Q: One leucine stands out on this target, the DUF952 domain-containing protein from Granulosicoccus: it lies on a helix, among charged and polar neighbours, where the starting antibody reaches it from both chains. What surrounds it? The sequences are these.

Target: MSEIARIFHIAQSADILPLDQGKDYRCASLDTEGFIHCCDQRQLSGVVSRYYNENDAVQLMIIEVDKIEAPLILENTVGGAELFPHIYGPINASCIIDVVPFGIHSDERMGLFE

Starting antibody Fv, heavy chain (HC) and light chain (LC): VH: QVQLLQSGAELVRPGASVTLSCKASGYDFAKSWSHWVKQTPVRGLDWIGAFHPKSEATASNQKVKGRAILTADKSSSTAYMELRSLTSEDSAVYYCTRLGNDPEKRVWGTGTTVTVSS VL: DVLMTQTPLSLPVSLGGQASISCRSSQSLLDYEGDNALEWYLQKPGQSPKLLIYKASDRFSGVPDRFSGSGSGTDFTLKISRVETEDLGVYYCFQNLHVPFTFGGGTKLEIK

Modelled complex:
């Protein structure tokens, strides 16, 4: 985690739009689970297969770890061995590097993280 | 000289589709949400939805889900709204607008009148 | 969806009089930063809507100080002192916190 500069969140468009109004990002998991689900670059392909289907239109949020204001915890909450970054609070707009299209051309999008 | 130039009036038949255009100038179109608002005498202003060209994010009112398709052409800085399966209830003035966080950067188009008539 | 209820629907007023328009939302419009995501627009006949007030109480540039907005949470008011002919038209409240964004039904300000 200390060597990871960027983490990623798969976001719904309706949750992104309030950023245009100067609001921090929030999604349903913050209310239901207390945190926002993220992944690092190596985990992204596995997360894509879980969230992607041919009718989903989602966006990938690219987050600068050093600028995250809420607590960031690397953990597994679903019984597996793999640890995922979880943000325990809203995602401050100042740590969001970009929001890009996701799911149709994932290999092209992976180049944006380098 | 920020402005939104909307396409001209449309007279269409029920069941047809129409595409409205909104050409932006004077700001970074690709990194800005373009919003669409419907106006009728009975219902007043109704927010339809918004599209962000760079992220391709789209959000829309459930009442128009599946009938209103929001897109953009980044190279021409033009937002589009396609309305499908038109009925007389779609007769309205349609505005495009930029409704971002900074009130000084907000702008409205002049509106496009759509008339759905047999 | 957040329901925005404006009252009255029609508001007759004498020139030089005072007008008061109410907007109630079905959910709080107070954001996490303590700002209310409530705006007021005026639409004059044949024109696009124009912003008057944002964040419930902040006047947009060039809007006369006889326009004032107040309220918080779910109850909001637009007040217009010394009504002039240029103030006539339809006033809309608008919330931009909850998606889908929603307008009130409008209040037509007209001369008695």
């Amino acid at each position: 985690m200390s060597e990871i500069a960027r983490i990623f969140h798969i976001a719904q468009s309706a949750d992104i739009l309030p950023l245009d109004q100067g609001k921090d990002y929030r999604c349903a998991s913050l209310d239901t689970e207390g945190f926002i689900h993220c992944c690092d670059q190596r985990q992204l392909s596995g997360v894509v297969s879980r969230y992607y289907n041919e009718n989903d239109a989602v966006q990938l949020m690219i987050i600068e770890v050093d600028k995250i204001e809420a607590p960031l915890i690397l953990e597994n909450t679903v019984g597996g061995a793999e640890l995922f970054p979880h943000i325990y609070g809203p995602i401050n707009a100042s740590c969001i590097i970009d929001v890009v299209p996701f799911g149709i051309h994932s290999d092209e999008r992976m180049g944006l993280f380098e | 000289q920020v402005q939104l130039l909307q396409s001209g009036a449309e007279l269409v038949r029920p069941g047809a589709s129409v595409t409205l255009s909104c050409k932006a100038s004077g700001y970074d179109f690709a990194k800005s949400w373009s919003h669409w608002v419907k106006q009728t005498p009975v219902r007043g202003l109704d927010w339809i939805g918004a599209f962000h060209p760079k992220s391709e994010a789209t959000a829309s009112n459930q009442k128009v889900k599946g009938r209103a398709i929001l897109t953009a052409d980044k190279s021409s800085s033009t937002a589009y709204m396609e309305l499908r399966s038109l009925t007389s209830e779609d007769s309205a003035v349609y505005y495009c607008t930029r409704l971002g966080n900074d009130p000084e950067k907000r702008v409205w188009g002049t509106g496009t009148t759509v008339t759905v008539s047999s | 969806d957040v329901l925005m209820t404006q009252t009255p629907l029609s508001l007759p007023v004498s020139l030089g009089g005072q007008a008061s328009i109410s907007c109630r939302s079905s959910q709080s419009l107070l954001d996490y930063e303590g700002d209310n995501a409530l705006e007021w627009y005026l639409q004059k006949p044949g024109q696009s809507p124009k912003l008057l007030i944002y964040k419930a109480s902040d006047r947009f540039s060039g809007v006369p100080d006889r326009f004032s907005g107040s309220g918080s949470g779910t109850d909001f008011t637009l007040k217009i002192s010394r009504v002039e002919t240029e103030d006539l038209g339809v006033y809309y409240c608008f919330q931009n916190l909850h998606v889908p964004f929603t307008f009130g039904g409008g209040t037509k300000l007209e001369i008695k």

A: That leucine is target L17. In the starting model, HC W33 and W47 and LC V99 and F101 all rest against it. Around it lie target D20, Q21, K23, D24 and R26, which call for polar or charged partners, and a strand edge with Q59, D98 and V99. HC K54 forms a salt bridge with D98. Residues are numbered sequentially along each chain, and target V99 is not LC V99. Both the structures and the verdicts on whether a change helps, hurts or leaves binding alone come from computation, not from experiment.

Q: Round 1 is LC D31S. In the parent, D31 sits in CDR-L1 against target K23. What does serine do?

A: D31S is predicted to be beneficial, so it becomes the parent. The aspartate's salt bridge with K23 goes, though serine still touches that lysine. Nearby, LC E33 now packs against K23, and its side chain hydrogen-bonds to the backbone of D24. Perhaps E33's negative charge makes up for the one lost at position 31.

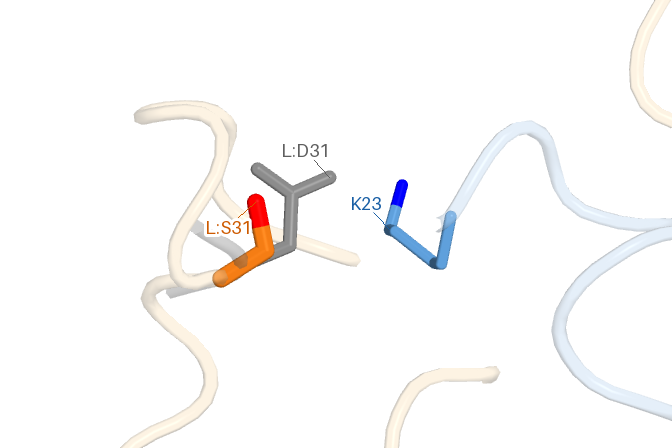
Close-up of LC D31S near target K23, with the old side chain in gray, the new one in orange and the target residue in blue. The close-ups each come from a single predicted structure, whose polar contacts are dashed; only those that persist from model to model count as bonds in the text.

Q: Round 2 pairs HC S55Y, in CDR-H2, with LC Y32A, in CDR-L1. How does the pair compare with the parent?

A: S55Y with Y32A is superior by the score, and both changes are carried forward. Serine 55 touched target V99 and used its backbone to hydrogen-bond Q59. Tyrosine packs on both I16 and V99, while the backbone bond to Q59 now comes from HC E56. HC K54 also gains a side-chain hydrogen bond to the backbone of V99. At LC 32, tyrosine was only grazing R26, and alanine does the same. The larger aromatic ring probably suits the greasy I16 and V99, but the pair was scored together, so neither change can claim the gain.

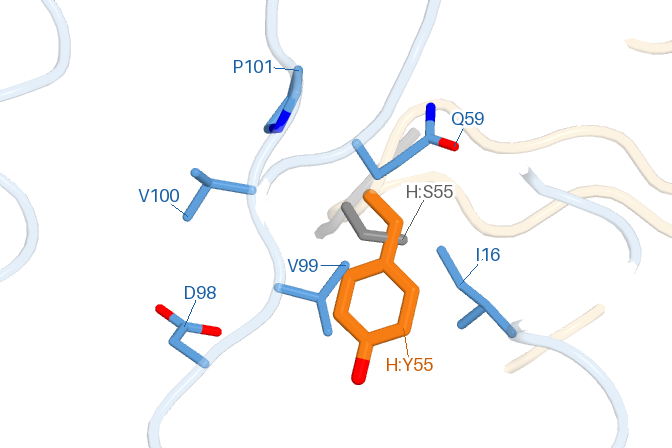
Close-up of HC S55Y, with target I16, Q59, D98, V99, V100 and P101.

Q: Round 3 is HC N101G. The asparagine, in CDR-H3, pairs backbone to backbone with target D20 and packs on Q21. What happens with glycine?

A: N101G is predicted to be strongly deleterious, and the parent stays. The whole binder shifts, and G101 now pairs with the backbone of target N76 instead of D20. HC K54 loses its bond to the V99 backbone, and HC A57 and A59 leave S13 and A14. Glycine has no side chain and is unusually flexible, which may leave this loop poorly held.

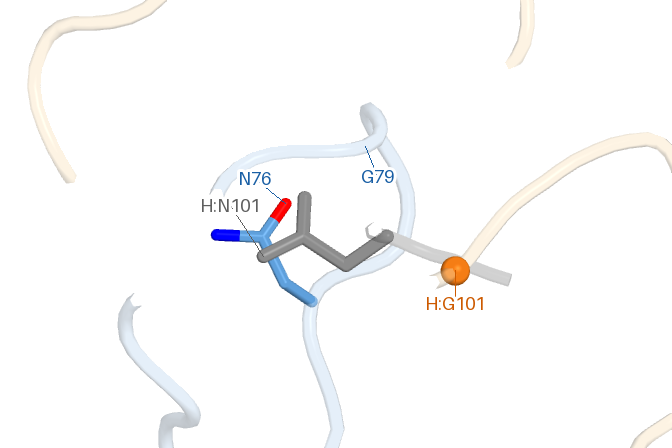
Close-up of HC N101G, with the old binder laid onto the new pose and target N76 and G79 drawn.

Q: Round 4 is LC N96R, in CDR-L3. N96 hydrogen-bonds to target Q21 and packs on it. Is arginine a fair exchange?

A: By the score, N96R is far inferior to the parent, which is kept. The model finds no placement for this variant that can be trusted, so there are no new contacts to read. Arginine is much larger than asparagine and carries a charge, so it may not fit in the space beside Q21.

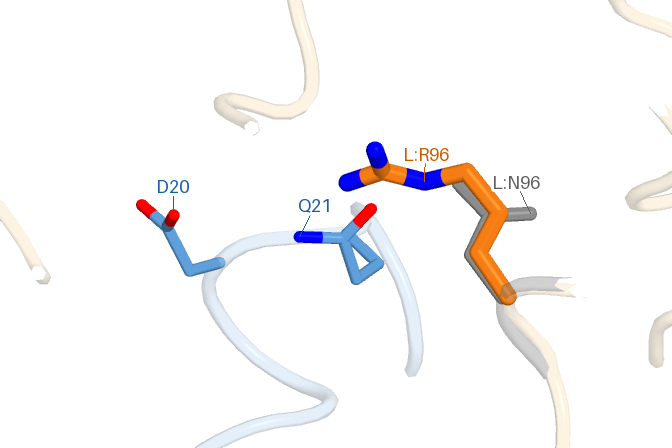
Close-up of LC N96R laid onto the earlier design's pose, with target D20 and Q21.

Q: Round 5 joins HC E56Y to LC V99K. In the parent, E56 hydrogen-bonds to target Q59 through its backbone and packs on P101, while LC V99 packs on P18. What is the verdict?

A: E56Y with V99K is predicted to be strongly deleterious, and the parent is unchanged. Again the binder cannot be placed reliably, so the two effects can't be separated. One likely problem is the lysine, which puts a positive charge where a greasy valine met a proline.

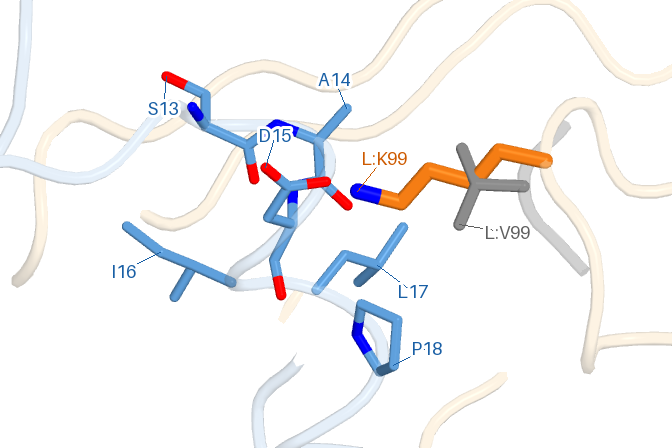
Close-up of LC V99K laid onto the earlier design's pose, with target S13, A14, D15, I16, L17 and P18.

Q: Round 6 combines HC H35V and HC L99E. H35, in CDR-H1, packs on target L17; L99, in CDR-H3, hydrogen-bonds to Q21 through its backbone. How do they fare?

A: H35V with L99E is much inferior by the score, so neither is kept. No dependable pose emerges, and the contacts cannot say which change does the harm. Glutamate does bring a negative charge close to target D20, the neighbour of Q21, and repulsion there is a reasonable suspicion.

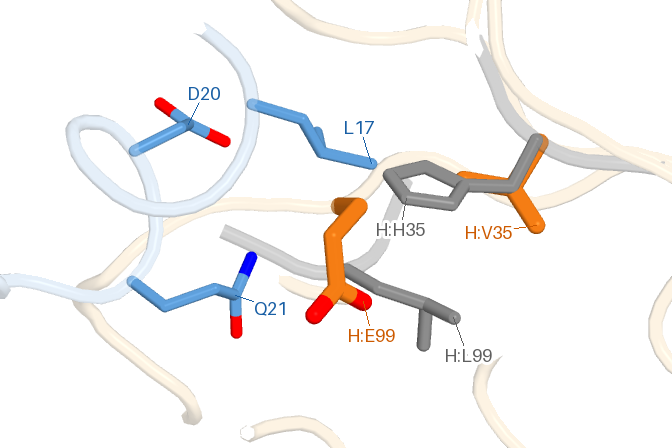
Close-up of HC L99E and H35V laid onto the earlier design's pose, with target L17, D20 and Q21.

Q: Round 7 is HC R106L, late in CDR-H3, where the arginine has only a glancing contact with target Q21. Does leucine matter there?

A: It does: R106L is predicted to be deleterious, and the parent stands. Leucine makes no lasting contact with the target, and HC L99 loses its backbone hydrogen bond to Q21. LC E33 gains packing on D24, which doesn't make up the difference. R106 touches so little that its role may be indirect, in supporting the loop, but the contacts don't settle this.

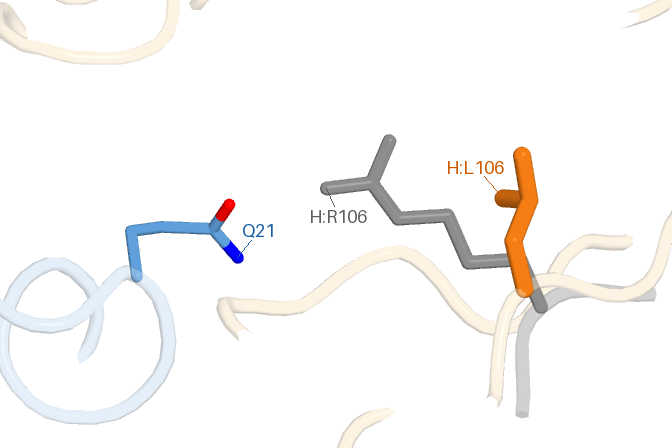
Close-up of HC R106L, with target Q21.

Q: Round 8 makes four changes: HC N101K, LC S31D, LC A32D and LC E33H. One of them restores the original D31. Where does this leave the design?

A: The set N101K, S31D, A32D and E33H is superior by the score and becomes the new parent. HC K101 keeps the backbone pairing with target D20 and the packing on Q21, and adds contact with G22. LC D31 regains its salt bridge with K23. LC D32 forms a salt bridge with R26 and packs on P90, though it sits near the like-charged D24. LC H33 hydrogen-bonds to D24, where E33 had set one negative charge near another. Easing that repulsion may help, but the four were scored as a group and the credit can't be divided.

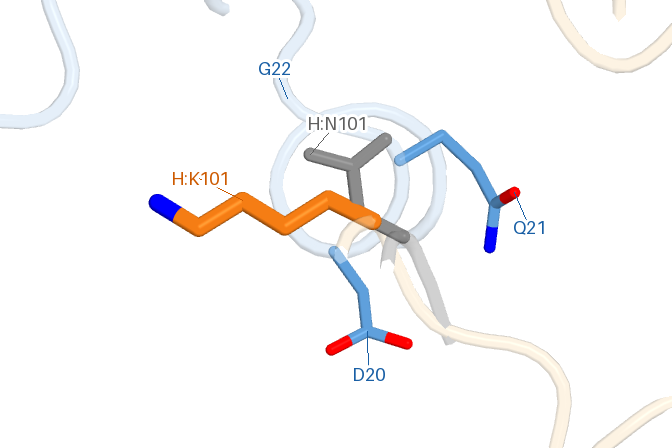
Close-up of HC N101K, with target D20, Q21 and G22.

Q: Round 9 changes four heavy-chain residues: W33L, A50M, A59W and K101F. In the parent, W33 packs on target I16, L17 and D20, A50 on L17, A59 on A14 and L17, and K101 pairs with D20. What do the new side chains do?

A: Together W33L, A50M, A59W and K101F are predicted to be strongly deleterious, and the parent remains. The binder settles on a different patch. L33 touches V48 and S49, M50 meets S45 and S49, W59 meets S45, F102 and S106, and F101 lies against R50 and Y51. None of the four keeps its old contacts. Swapping two small alanines for bulky side chains may crowd the original fit, though no single change can be blamed.

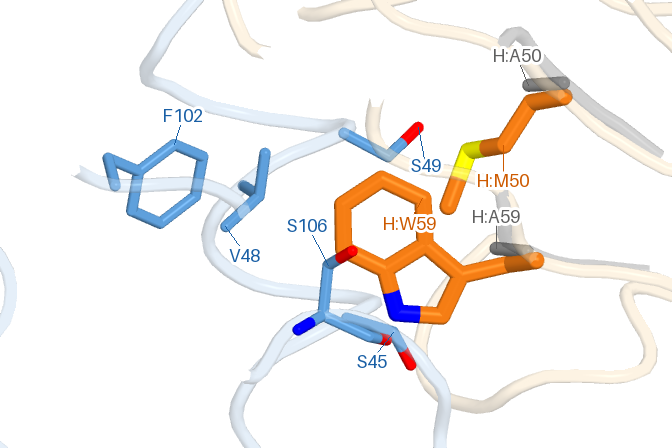
Close-up of HC A59W and A50M, with the old binder laid onto the new pose and target S45, V48, S49, F102 and S106 drawn.

Q: Round 10 is HC K101S. How much does the lysine side chain matter?

A: Apparently little: K101S is predicted to be neutral, and the parent keeps its lysine. Serine holds the backbone pairing with target D20 and the packing on Q21, and loses only the contact with G22. The backbone pairing, which doesn't depend on the lysine's charge, may be what counts most here.

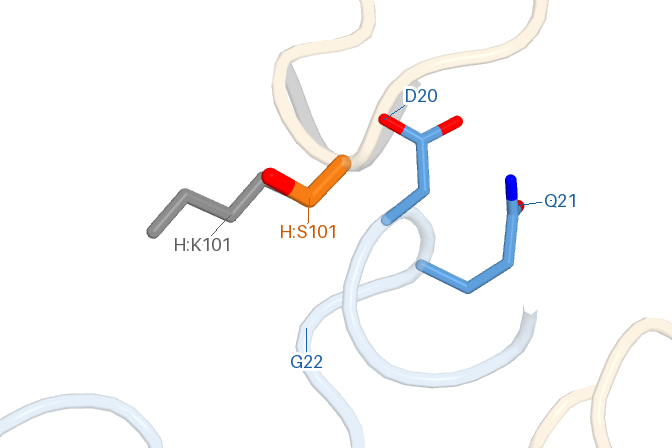
Close-up of HC K101S, with target D20, Q21 and G22.

Q: Round 11 is HC T58I, in CDR-H2, where the threonine just brushes target S13 and A14. Does isoleucine alter the balance?

A: T58I scores level with the parent, so it isn't adopted. I58 makes a backbone hydrogen bond to S13, while neighbouring HC A59 loses its contact with L17. The gain and the loss may roughly cancel.

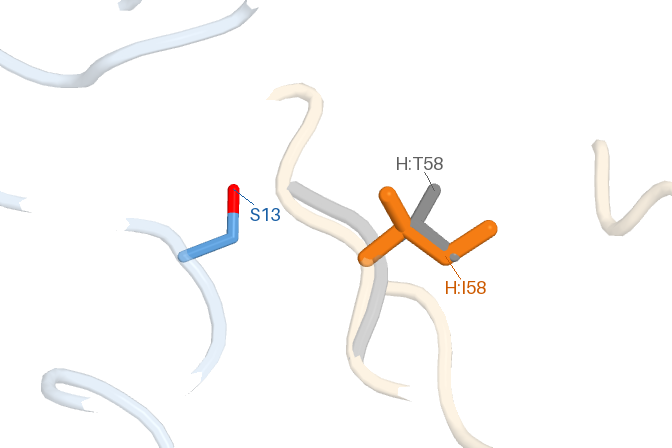
Close-up of HC T58I, with target S13.

Q: Round 12 pairs HC A57S with LC D32N. A57 packs on target S13 and Q59; D32 has the salt bridge with R26. What does the score say?

A: A57S with D32N is inferior, and the parent holds. S57 hydrogen-bonds to Q59 but leaves S13, and HC Y55 loses its own backbone bond to Q59. LC N32 turns to D24, hydrogen-bonding and packing there, and gives up both R26 and P90. Asparagine is uncharged and can't replace the salt bridge with R26, which may be part of the cost; the pair doesn't show how much.

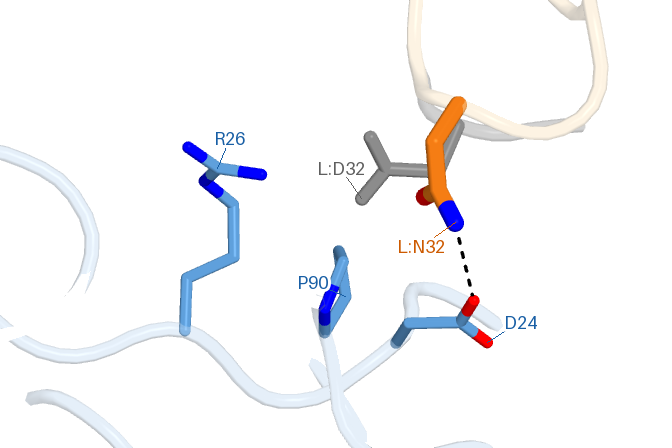
Close-up of LC D32N, with target D24, R26 and P90.

Q: Round 13 makes four mostly conservative swaps: HC K54R, HC L99N, LC D32E and LC F101L. Do they preserve the interface?

A: As a set, K54R, L99N, D32E and F101L are predicted to be strongly deleterious, and the parent stays. The charged swaps keep their salt bridges, R54 with target D98 and E32 with R26, but R54 loses the bond to the V99 backbone and E32 loses P90. HC N99 no longer makes the backbone bond to Q21. LC L101 has no stable contact, where F101 packed on L17 and Q21. Leucine is smaller than phenylalanine and has no ring, so it may not reach as well, but the blame is shared among four changes.

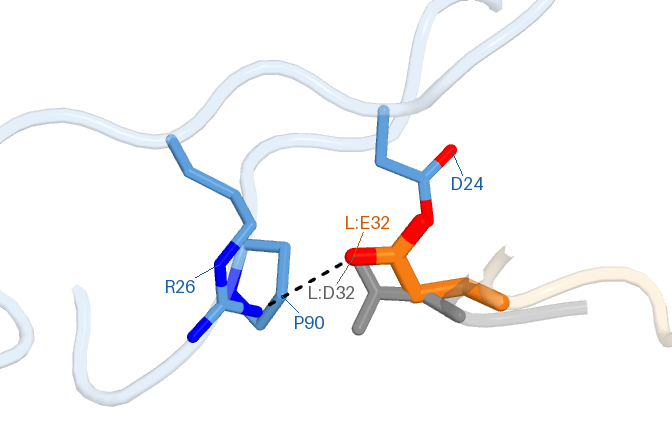
Close-up of LC D32E, with target D24, R26 and P90.

Q: Round 14 alters four CDR-H2 residues: HC K54N, Y55V, A57T and A59F. K54 and Y55 hold target D98, V99, I16 and Q59, while the two alanines pack on S13, Q59, A14 and L17. What follows?

A: K54N, Y55V, A57T and A59F are together far inferior by the score, and none is kept. The model can't settle on a pose, so the contacts can't apportion the loss. Asparagine has no charge to offer D98, which is one plausible weakness.

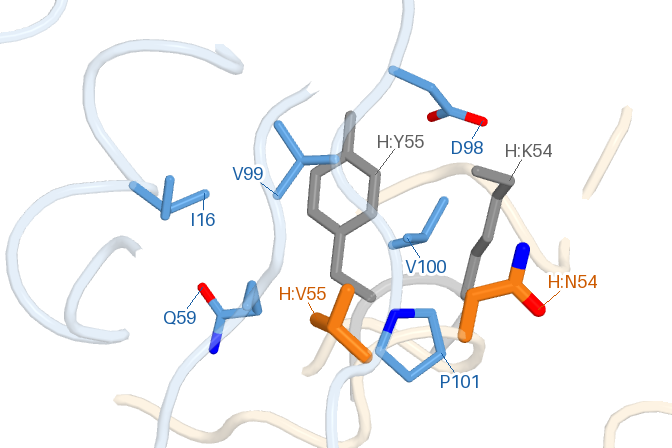
Close-up of HC Y55V and K54N, with target I16, Q59, D98, V99, V100 and P101.

Q: Round 15 puts two aromatics into CDR-L1: LC D31W and LC H33Y. D31 pairs with target K23 and H33 with D24. Are rings welcome here?

A: D31W with H33Y is predicted to be deleterious, and the parent is retained. W31 packs on G22 and K23 without the salt bridge, and Y33 only skims D24. LC N96 gains a backbone hydrogen bond to K23, but HC A50, A57 and A59 lose L17, S13 and A14. Tryptophan's bulk may disturb the fit across the interface, though the two changes can't be told apart.

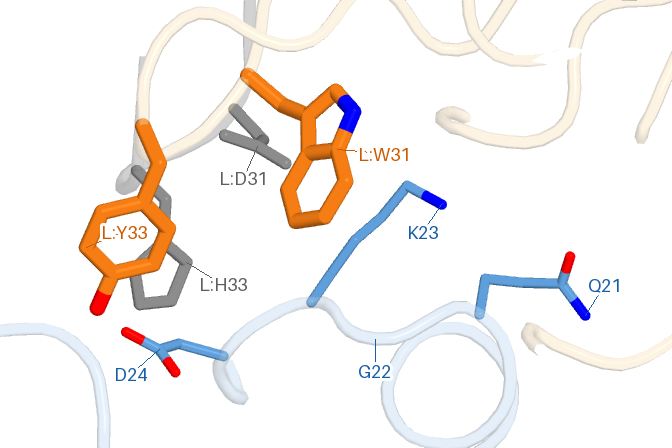
Close-up of LC D31W and H33Y, with target Q21, G22, K23 and D24.

Q: Which design stands at the end?

A: The round 8 parent does, and it is far superior to the start by the score. It differs from the start by HC S55Y and N101K and LC Y32D and E33H.

Final design: VH: QVQLLQSGAELVRPGASVTLSCKASGYDFAKSWSHWVKQTPVRGLDWIGAFHPKYEATASNQKVKGRAILTADKSSSTAYMELRSLTSEDSAVYYCTRLGKDPEKRVWGTGTTVTVSS VL: DVLMTQTPLSLPVSLGGQASISCRSSQSLLDDHGDNALEWYLQKPGQSPKLLIYKASDRFSGVPDRFSGSGSGTDFTLKISRVETEDLGVYYCFQNLHVPFTFGGGTKLEIK

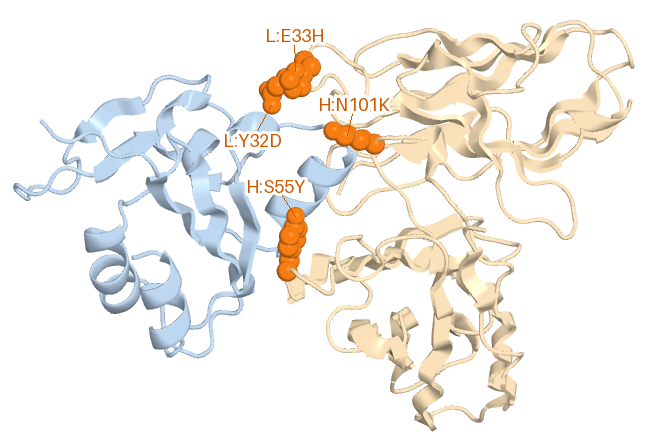
The whole final complex, with the target in pale blue, the binder in pale orange and the side chains that differ from the start as orange spheres.

Q: What, then, does this target want from a binder?

A: The predictions favor a greasy, closely fitted centre with matched charges around it. Target L17 is met by HC W33, H35, W47, A50 and A59 and by LC V99 and F101. Large rings suit HC 33 and LC 101, while HC 50 and 59 look best left small; every replacement at these four came within a losing group, so this is suggestive only. At LC 99, a greasy residue looks safer than lysine, again from a paired test.

On the strand side, HC 54 wants a positive charge for D98, with lysine preferred to arginine only tentatively. HC 55 favors tyrosine against I16 and V99. HC 57 seems to want a small residue, and even serine appeared in a losing pair.

HC 101 has clearer evidence: lysine and serine score alike, while glycine alone is sharply worse, so a side chain helps but its charge matters little. HC 99 is best left as leucine, since glutamate and asparagine both sat in losing sets. HC R106 is worth keeping, and HC 58 tolerates threonine or isoleucine.

On the light chain, N96 suits Q21, and arginine there is strongly disfavored. Aspartate at 32 can pair with R26, and histidine at 33 can bond to D24 without adding a negative charge. Position 31 is less settled: serine helped in the early design, aspartate returned within a winning group, and tryptophan appeared in a losing pair. Above all, the predictions advise against a charge in the greasy centre, extra bulk where alanines fit closely, and the loss of charged partners for D98 and R26.